The target was a DUF3768 domain-containing protein from Alphaproteobacteria. Its binding site comprised an exposed strand edge, the neighbouring helices and nearby loops.

Target sequence: MISTATETRLEAVAQLNDRCRQGFDRTAKIVMTRACLGALSNGTLASEAIAQAHVLQALRRYTFPADCPERDHGQFELSGETIHFRIDYYDASLEWGSEDPADASVTRRVLTLMLREDL

Starting minibinder, 78 residues: RFRFRLRRRRDDGDEIYFEFRGDDGTYLSYTAYQEGDFIVKDIDHSDDLDFEIDVDDNEITITIEANGKEYTIIINLD

Folding the sequences together gives this model.
Amino acid sequence: MISTATETRLEAVAQLNDRCRQGFDRTAKIVMTRACLGALSNGTLASEAIAQAHVLQALRRYTFPADCPERDHGQFELSGETIHFRIDYYDASLEWGSEDPADASVTRRVLTLMLREDL
Amino acid sequence: RFRFRLRRRRDDGDEIYFEFRGDDGTYLSYTAYQEGDFIVKDIDHSDDLDFEIDVDDNEITITIEANGKEYTIIINLD
Repeated sequence: MISTATETRLEAVAQLNDRCRQGFDRTAKIVMTRACLGALSNGTLASEAIAQAHVLQALRRYTFPADCPERDHGQFELSGETIHFRIDYYDASLEWGSEDPADASVTRRVLTLMLREDL
Repeated sequence: RFRFRLRRRRDDGDEIYFEFRGDDGTYLSYTAYQEGDFIVKDIDHSDDLDFEIDVDDNEITITIEANGKEYTIIINLD
């Protein structure tokens, strides 16, 4: 058993990651590779809008396994594709890593959506 | 009340824009645009807002809850 203070901090990080994944963190950036969008669409603007709405829906519905208590990465199936996501923690300028990912006032999150070949 | 725009931009690739504004200060906006090899997604919203997105075929349904009210926006892309 990890100490209670460590568990509280980890859960604080995970809750901030949940806010980011669900679209409620206005300081975060959500990005996806062009390959990821291309795999989910057919080149028309309409299909790209549908694909992006699907991705947001899937992110908001994602359920984490017990072995990811930080809730900072995962993968889901969408339209026959496996889509990966990862949250990285940066400082306010997006130049360096965050000093404290449990402190939203000093952290900007970047959630990246990728295909497996994007790594 | 809401705006939805799809635009093919010459130099920066495609843009998707959605904005909802209620008359009580409630707002939700989503902008997606290309930056280099990535599509950047900016989401902004008023405080104490909840929303849900449902997709069925070519129809996007956005449900917004704020200040004891519920709004439903339907975008059909057929």

Each mutant was made from the best binder so far, called the template. All structures and effects on binding were computational predictions, not measurements.

## Mutant 1

A32L + F38Y enlarged an alanine that grazed target Q52 and added a hydroxyl to a ring lying on target V31 and T33. The pair presumably made the binder far inferior to the template. L32 met target Q52 and Y38 kept the ring's contacts, but binder Y30 lost target Q52 and L56, perhaps crowded out by leucine.

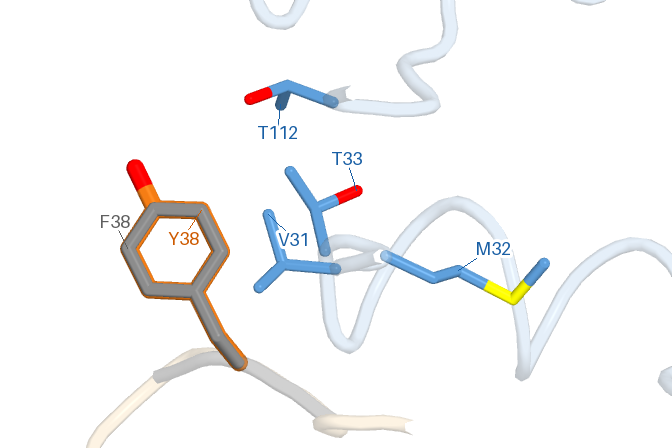
F38Y beside target V31 and T33, with the old side chain gray, the new one orange and target residues blue. These views use one predicted model apiece and draw its polar contacts as dashes; a bond that most other predictions lack is treated as absent in the text.

## Mutant 2

Q34F + I39L + D54E changed residues touching, respectively, target R34, M32 and L37, and Q57 and R61. This form was predicted to perform on a par with the template, which was kept. F34 lost a hydrogen bond but reached target L37, L39 traded target L37 for Q52, and E54 kept both partners. Gains and losses apparently balanced.

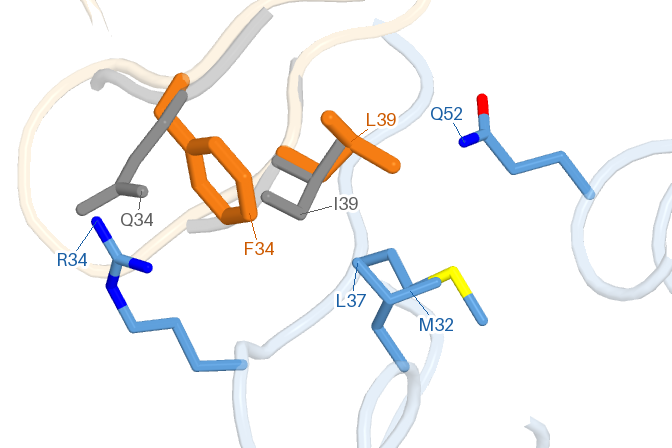
I39L and Q34F with target M32, R34, L37 and Q52.

## Mutant 3

V40T + I53S + D54S put small polar residues where the binder met target V31, L56, Q57 and R61. The computed classification was strongly affinity-reducing. The binder shifted: T40 only brushed target I30, S53 moved to target H54, and S54 had no stable partner. Lost packing and a lost salt bridge may have let it slide.

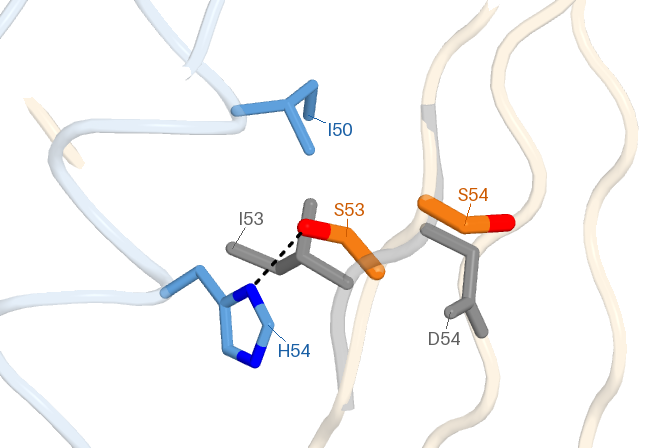
I53S and D54S near target I50 and H54, with the old binder superimposed on the new pose.

## Mutant 4

I16S + Q34Y replaced an isoleucine resting on target A49 and Q52 and a glutamine hydrogen-bonded to target R34. The variant was predicted to be sharply affinity-lowering, and it could not be placed reliably. Since mutant 2 had tolerated a ring at position 34, losing the hydrophobic isoleucine was the likelier cause.

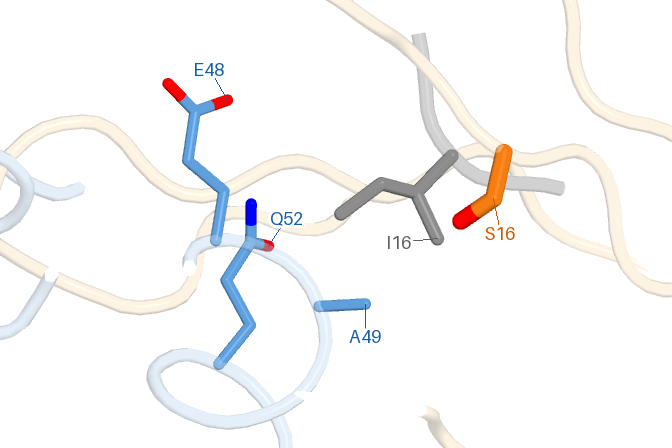
I16S overlaid on the template's pose, near target E48, A49 and Q52.

## Mutant 5

K41R + L77K altered a lysine touching target I30, M32 and Q52 and a leucine covering target A46 and I50. Predicted binding was far inferior to the template's, with no convincing arrangement of the complex. Arginine's broad tip may have fitted poorly, or the new lysine may have brought charge onto a nonpolar patch.

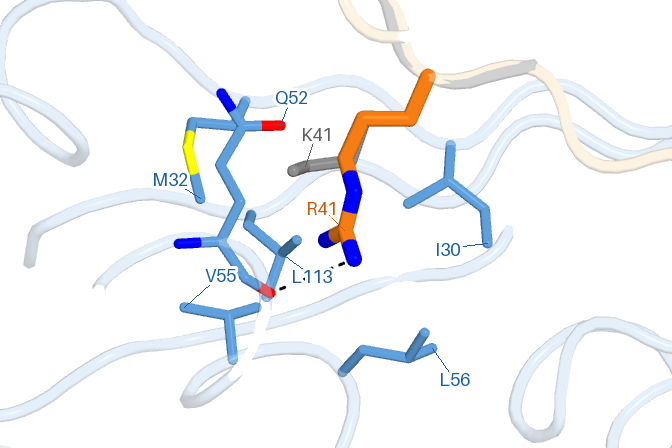
K41R among target I30, M32, Q52 and L56.

## Mutant 6

L6R + H45Q + E52S changed a leucine against target L45, a histidine against target F24 and R26, and a glutamate paired with target R60. This form was expected to perform far worse than the template. Its position was uncertain, so contacts offered no explanation, though arginine plausibly suited target L45 poorly.

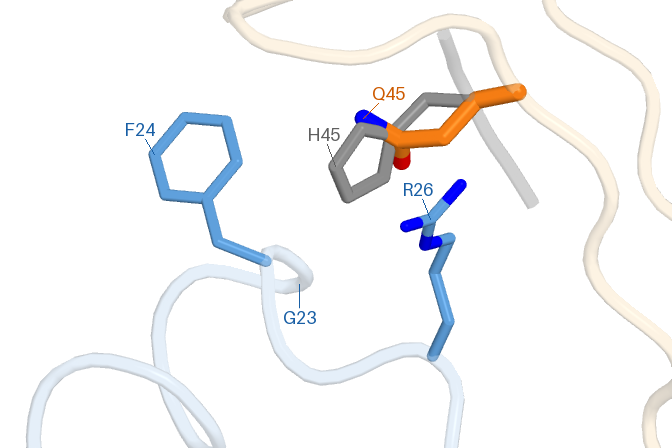
H45Q overlaid on the template's pose, beside target G23, F24 and R26.

## Mutant 7

R8Q + V55S + N58Y replaced an arginine touching target G43 and L45, a valine nestled among target I50, A53 and H54, and an asparagine skimming that I50. The mutant was computed to be strongly affinity-reducing and had no dependable pose. Serine may have left the valine's largely nonpolar niche unfilled, but its effect was not isolated.

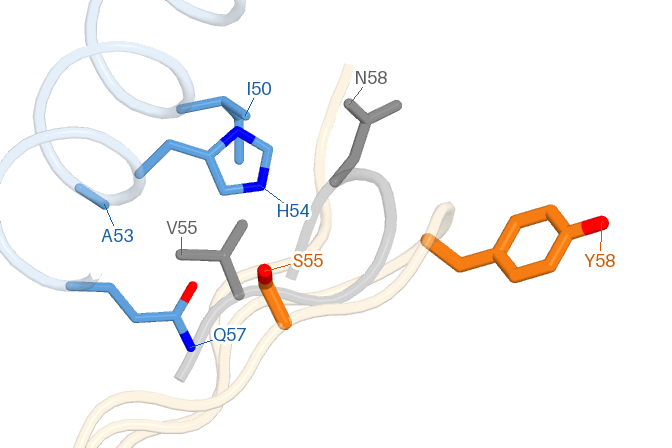
V55S and N58Y overlaid on the template's pose, near target I50, A53 and H54.

## Mutant 8

K41V + H45E + F51L changed the lysine on target I30, M32 and Q52 and two rings against target F24. The variant was predicted to be affinity-lowering. V41 kept only target I30, and L51 lost target F24. E45 formed a salt bridge with target R60 while binder D50 lost its own, so reduced packing probably went uncompensated.

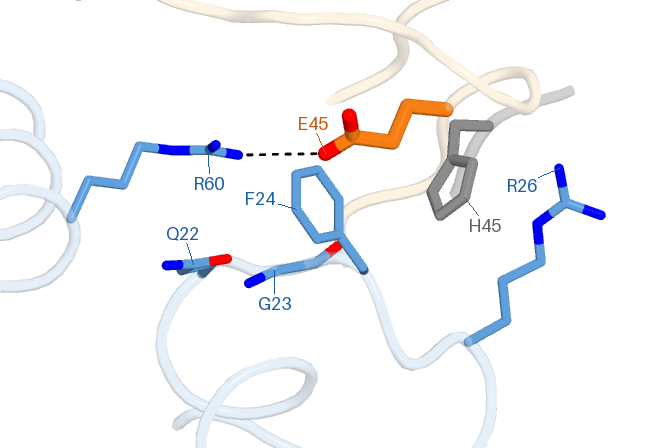
H45E with target F24, R26 and R60.

## Mutant 9

I43P + V55E replaced an isoleucine lightly touching target G23, R26, I30 and L56, and the valine on target I50, A53 and H54. The pair presumably left the binder far inferior to the template. No reliable complex emerged. Proline, lacking a backbone NH, could have disrupted the strand, and glutamate would be costly to bury.

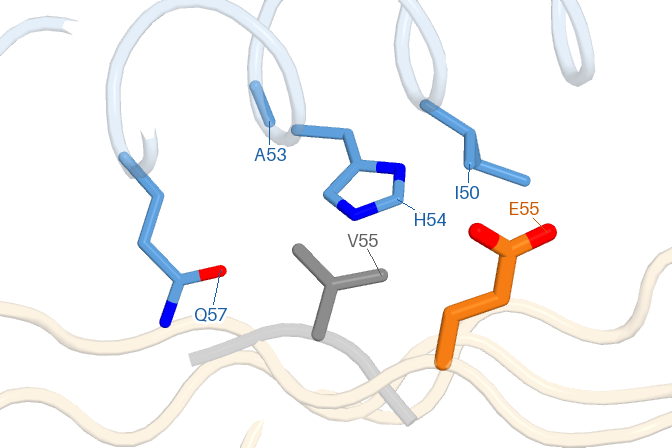
V55E facing target I50, A53, H54 and Q57.

## Mutant 10

F38L + K41Q + H45Q changed three residues along one strand, whose target partners included V31, I30 and F24, respectively. In the model, this form performed about as well as the template, which remained. L38 preserved the ring's contacts. Both glutamines lost a hydrogen bond, perhaps offset by new packing of binder L6 and I43 against target A46 and L56.

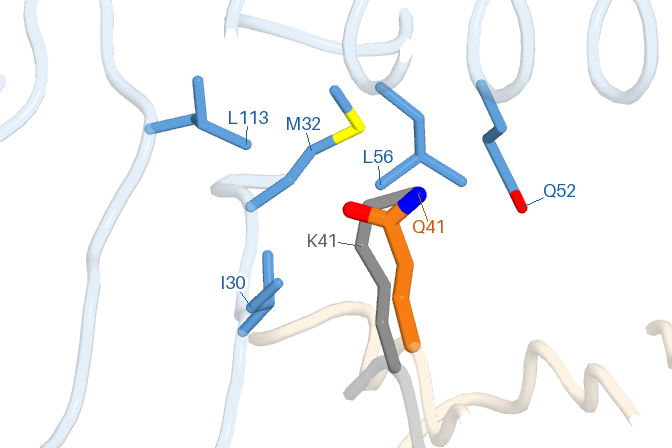
K41Q near target I30, M32 and Q52.

## Mutant 11

L6H + V40R + I53Y replaced aliphatic residues lying on target L45, V31 and L56, respectively. The predicted classification was strongly affinity-reducing. H6 still met target L45 and Y53 gained contacts, but R40 sat near the positive target residues K29 and R108. Repulsion there may have outweighed the tyrosine's gains.

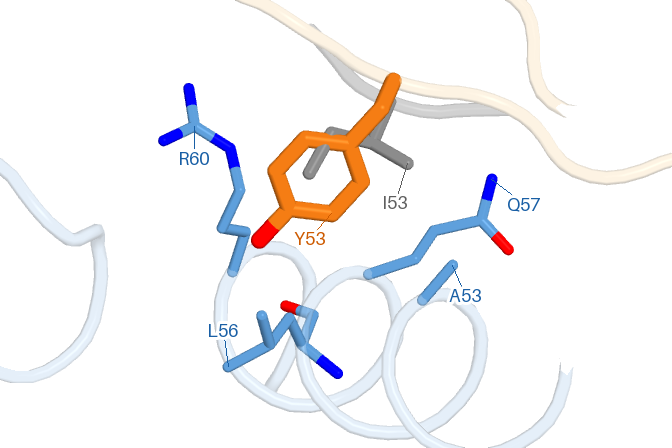
I53Y against target L56, Q57 and R60.

## Mutant 12

F38I + I43F + D50L changed the ring on target V31 and T33, the loosely engaged isoleucine near target I30, and an aspartate paired with target R60. The variant was computed to be affinity-lowering. F43 settled against target G23, I30 and L56, but I38 lost target T33 and L50 merely grazed target F24. The missing salt bridge plausibly contributed.

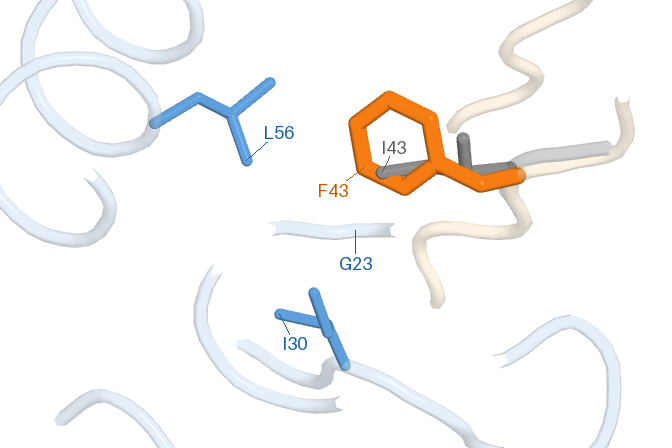
I43F with target G23, I30 and L56.

## Mutant 13

D14E + K41E + F51Y altered an aspartate near target L45 and E48, the lysine across target I30 and M32, and the ring on target F24 and R60. Expected binding was far inferior to the template's, and the binder's placement was unresolved. E14 retained a potentially repulsive charge, and E41 may have suited its nonpolar surroundings poorly.

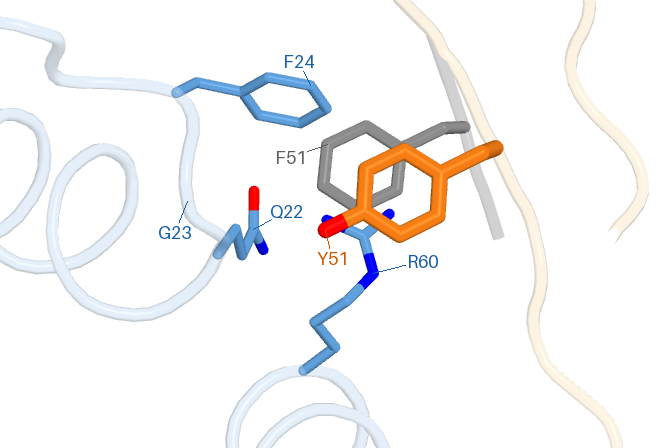
F51Y overlaid on the template's pose, near target F24 and R60.

## Mutant 14

D14N + H45Q neutralised the aspartate near target E48 and replaced the histidine on target F24 and R26. This form was predicted to perform far worse than the template, with no trustworthy pose. The cause was unclear, since mutant 10 had tolerated H45Q, but removing the charge at position 14 did not guarantee a gain.

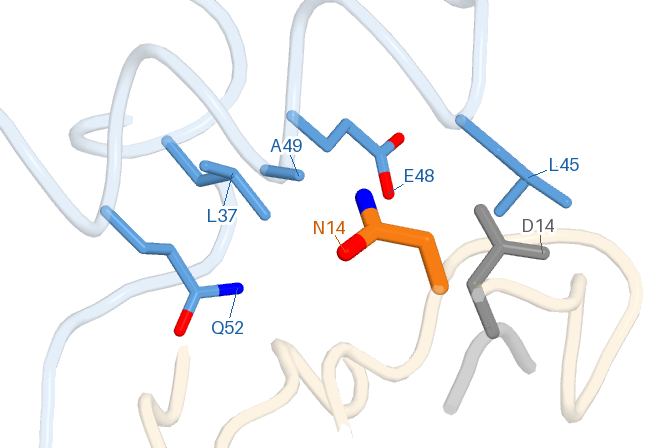
D14N overlaid on the template's pose, near target L45, E48 and Q52.

## Mutant 15

D14L + D57G replaced the aspartate beside target L45 and E48 and a loop aspartate that brushed target I50. The computed classification was affinity-enhancing, and this mutant became the template. L14 lay against target E48 and Q52, binder R8 gained a salt bridge to that E48, and G57 stayed peripheral. Exchanging repulsion for nonpolar packing probably helped, although glycine may have contributed.

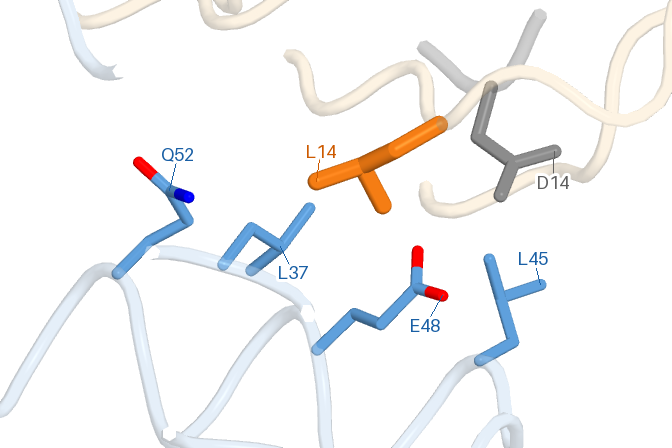
D14L with target L45, E48 and Q52.

## Mutant 16

L14M + Q34E + K41M changed the new leucine on target E48 and Q52, the glutamine on target R34, and the lysine on target I30, M32 and Q52. The variant was predicted to be affinity-enhancing and became the template. M14 touched target L45, E34 formed a salt bridge with target R34, and M41 spanned target I30, M32, Q52 and L56. Both charge pairing and broader hydrophobic packing may have helped.

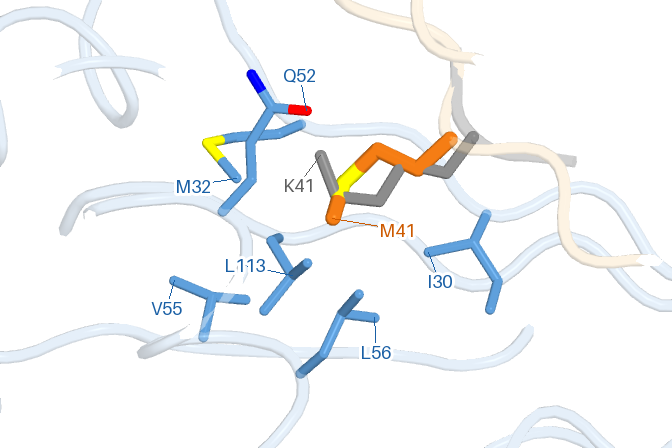
K41M among target I30, M32, Q52 and L56.

## Mutant 17

A32S + F38I + E52D changed the alanine near target Q52, the ring on target V31 and T33, and a glutamate now lacking a stable partner. The mutations presumably left binding on par with the template, which was retained. S32 hydrogen-bonded to target Q52 and D52 paired with target R61, perhaps balancing I38's loss of target T33.

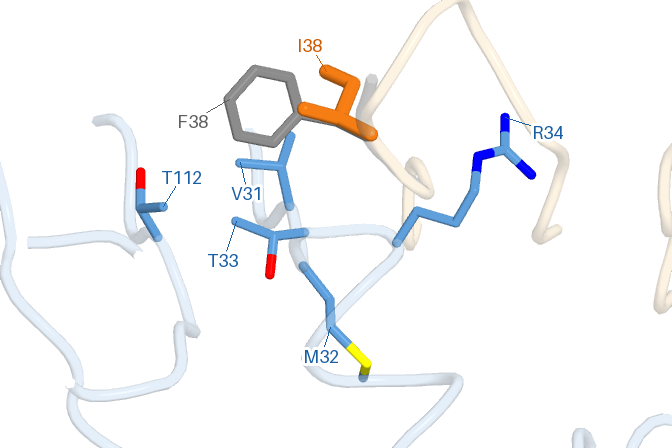
F38I beside target V31 and T33.

## What the target wants

The best design was mutant 16, carrying D14M + Q34E + K41M + D57G. It was predicted to bind far better than the starting binder, through a confidently modelled interface.

Final sequence: RFRFRLRRRRDDGMEIYFEFRGDDGTYLSYTAYEEGDFIVMDIDHSDDLDFEIDVDGNEITITIEANGKEYTIIINLD

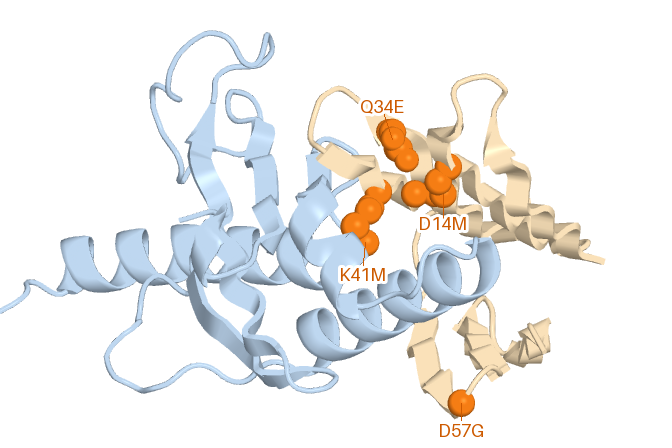
The final complex, with the target pale blue, the binder pale orange and side chains differing from the start as orange spheres.

The predictions favoured a binder that paired with the target's strand edge, through backbone hydrogen bonds from binder positions 37, 39 and 41 to target R34, M32 and I30. They also favoured hydrophobic cover: binder L6, M14 and I16 over target L45 and A49; M41 and I53 against target L56; and V55, I60 and L77 around target I50. Binder H45 and F51 flanked target F24, while position 38 accepted phenylalanine, leucine or isoleucine. Around this core, acidic binder residues 34, 35, 47, 50 and 54 complemented the target's lysine and arginines.

The predictions argued against small polar or charged replacements at binder positions 6, 16, 53, 55 and 77, positive charge at 40, proline at 43, and acids at 14 or 41. Because every mutant combined mutations, each of these preferences remained an inference.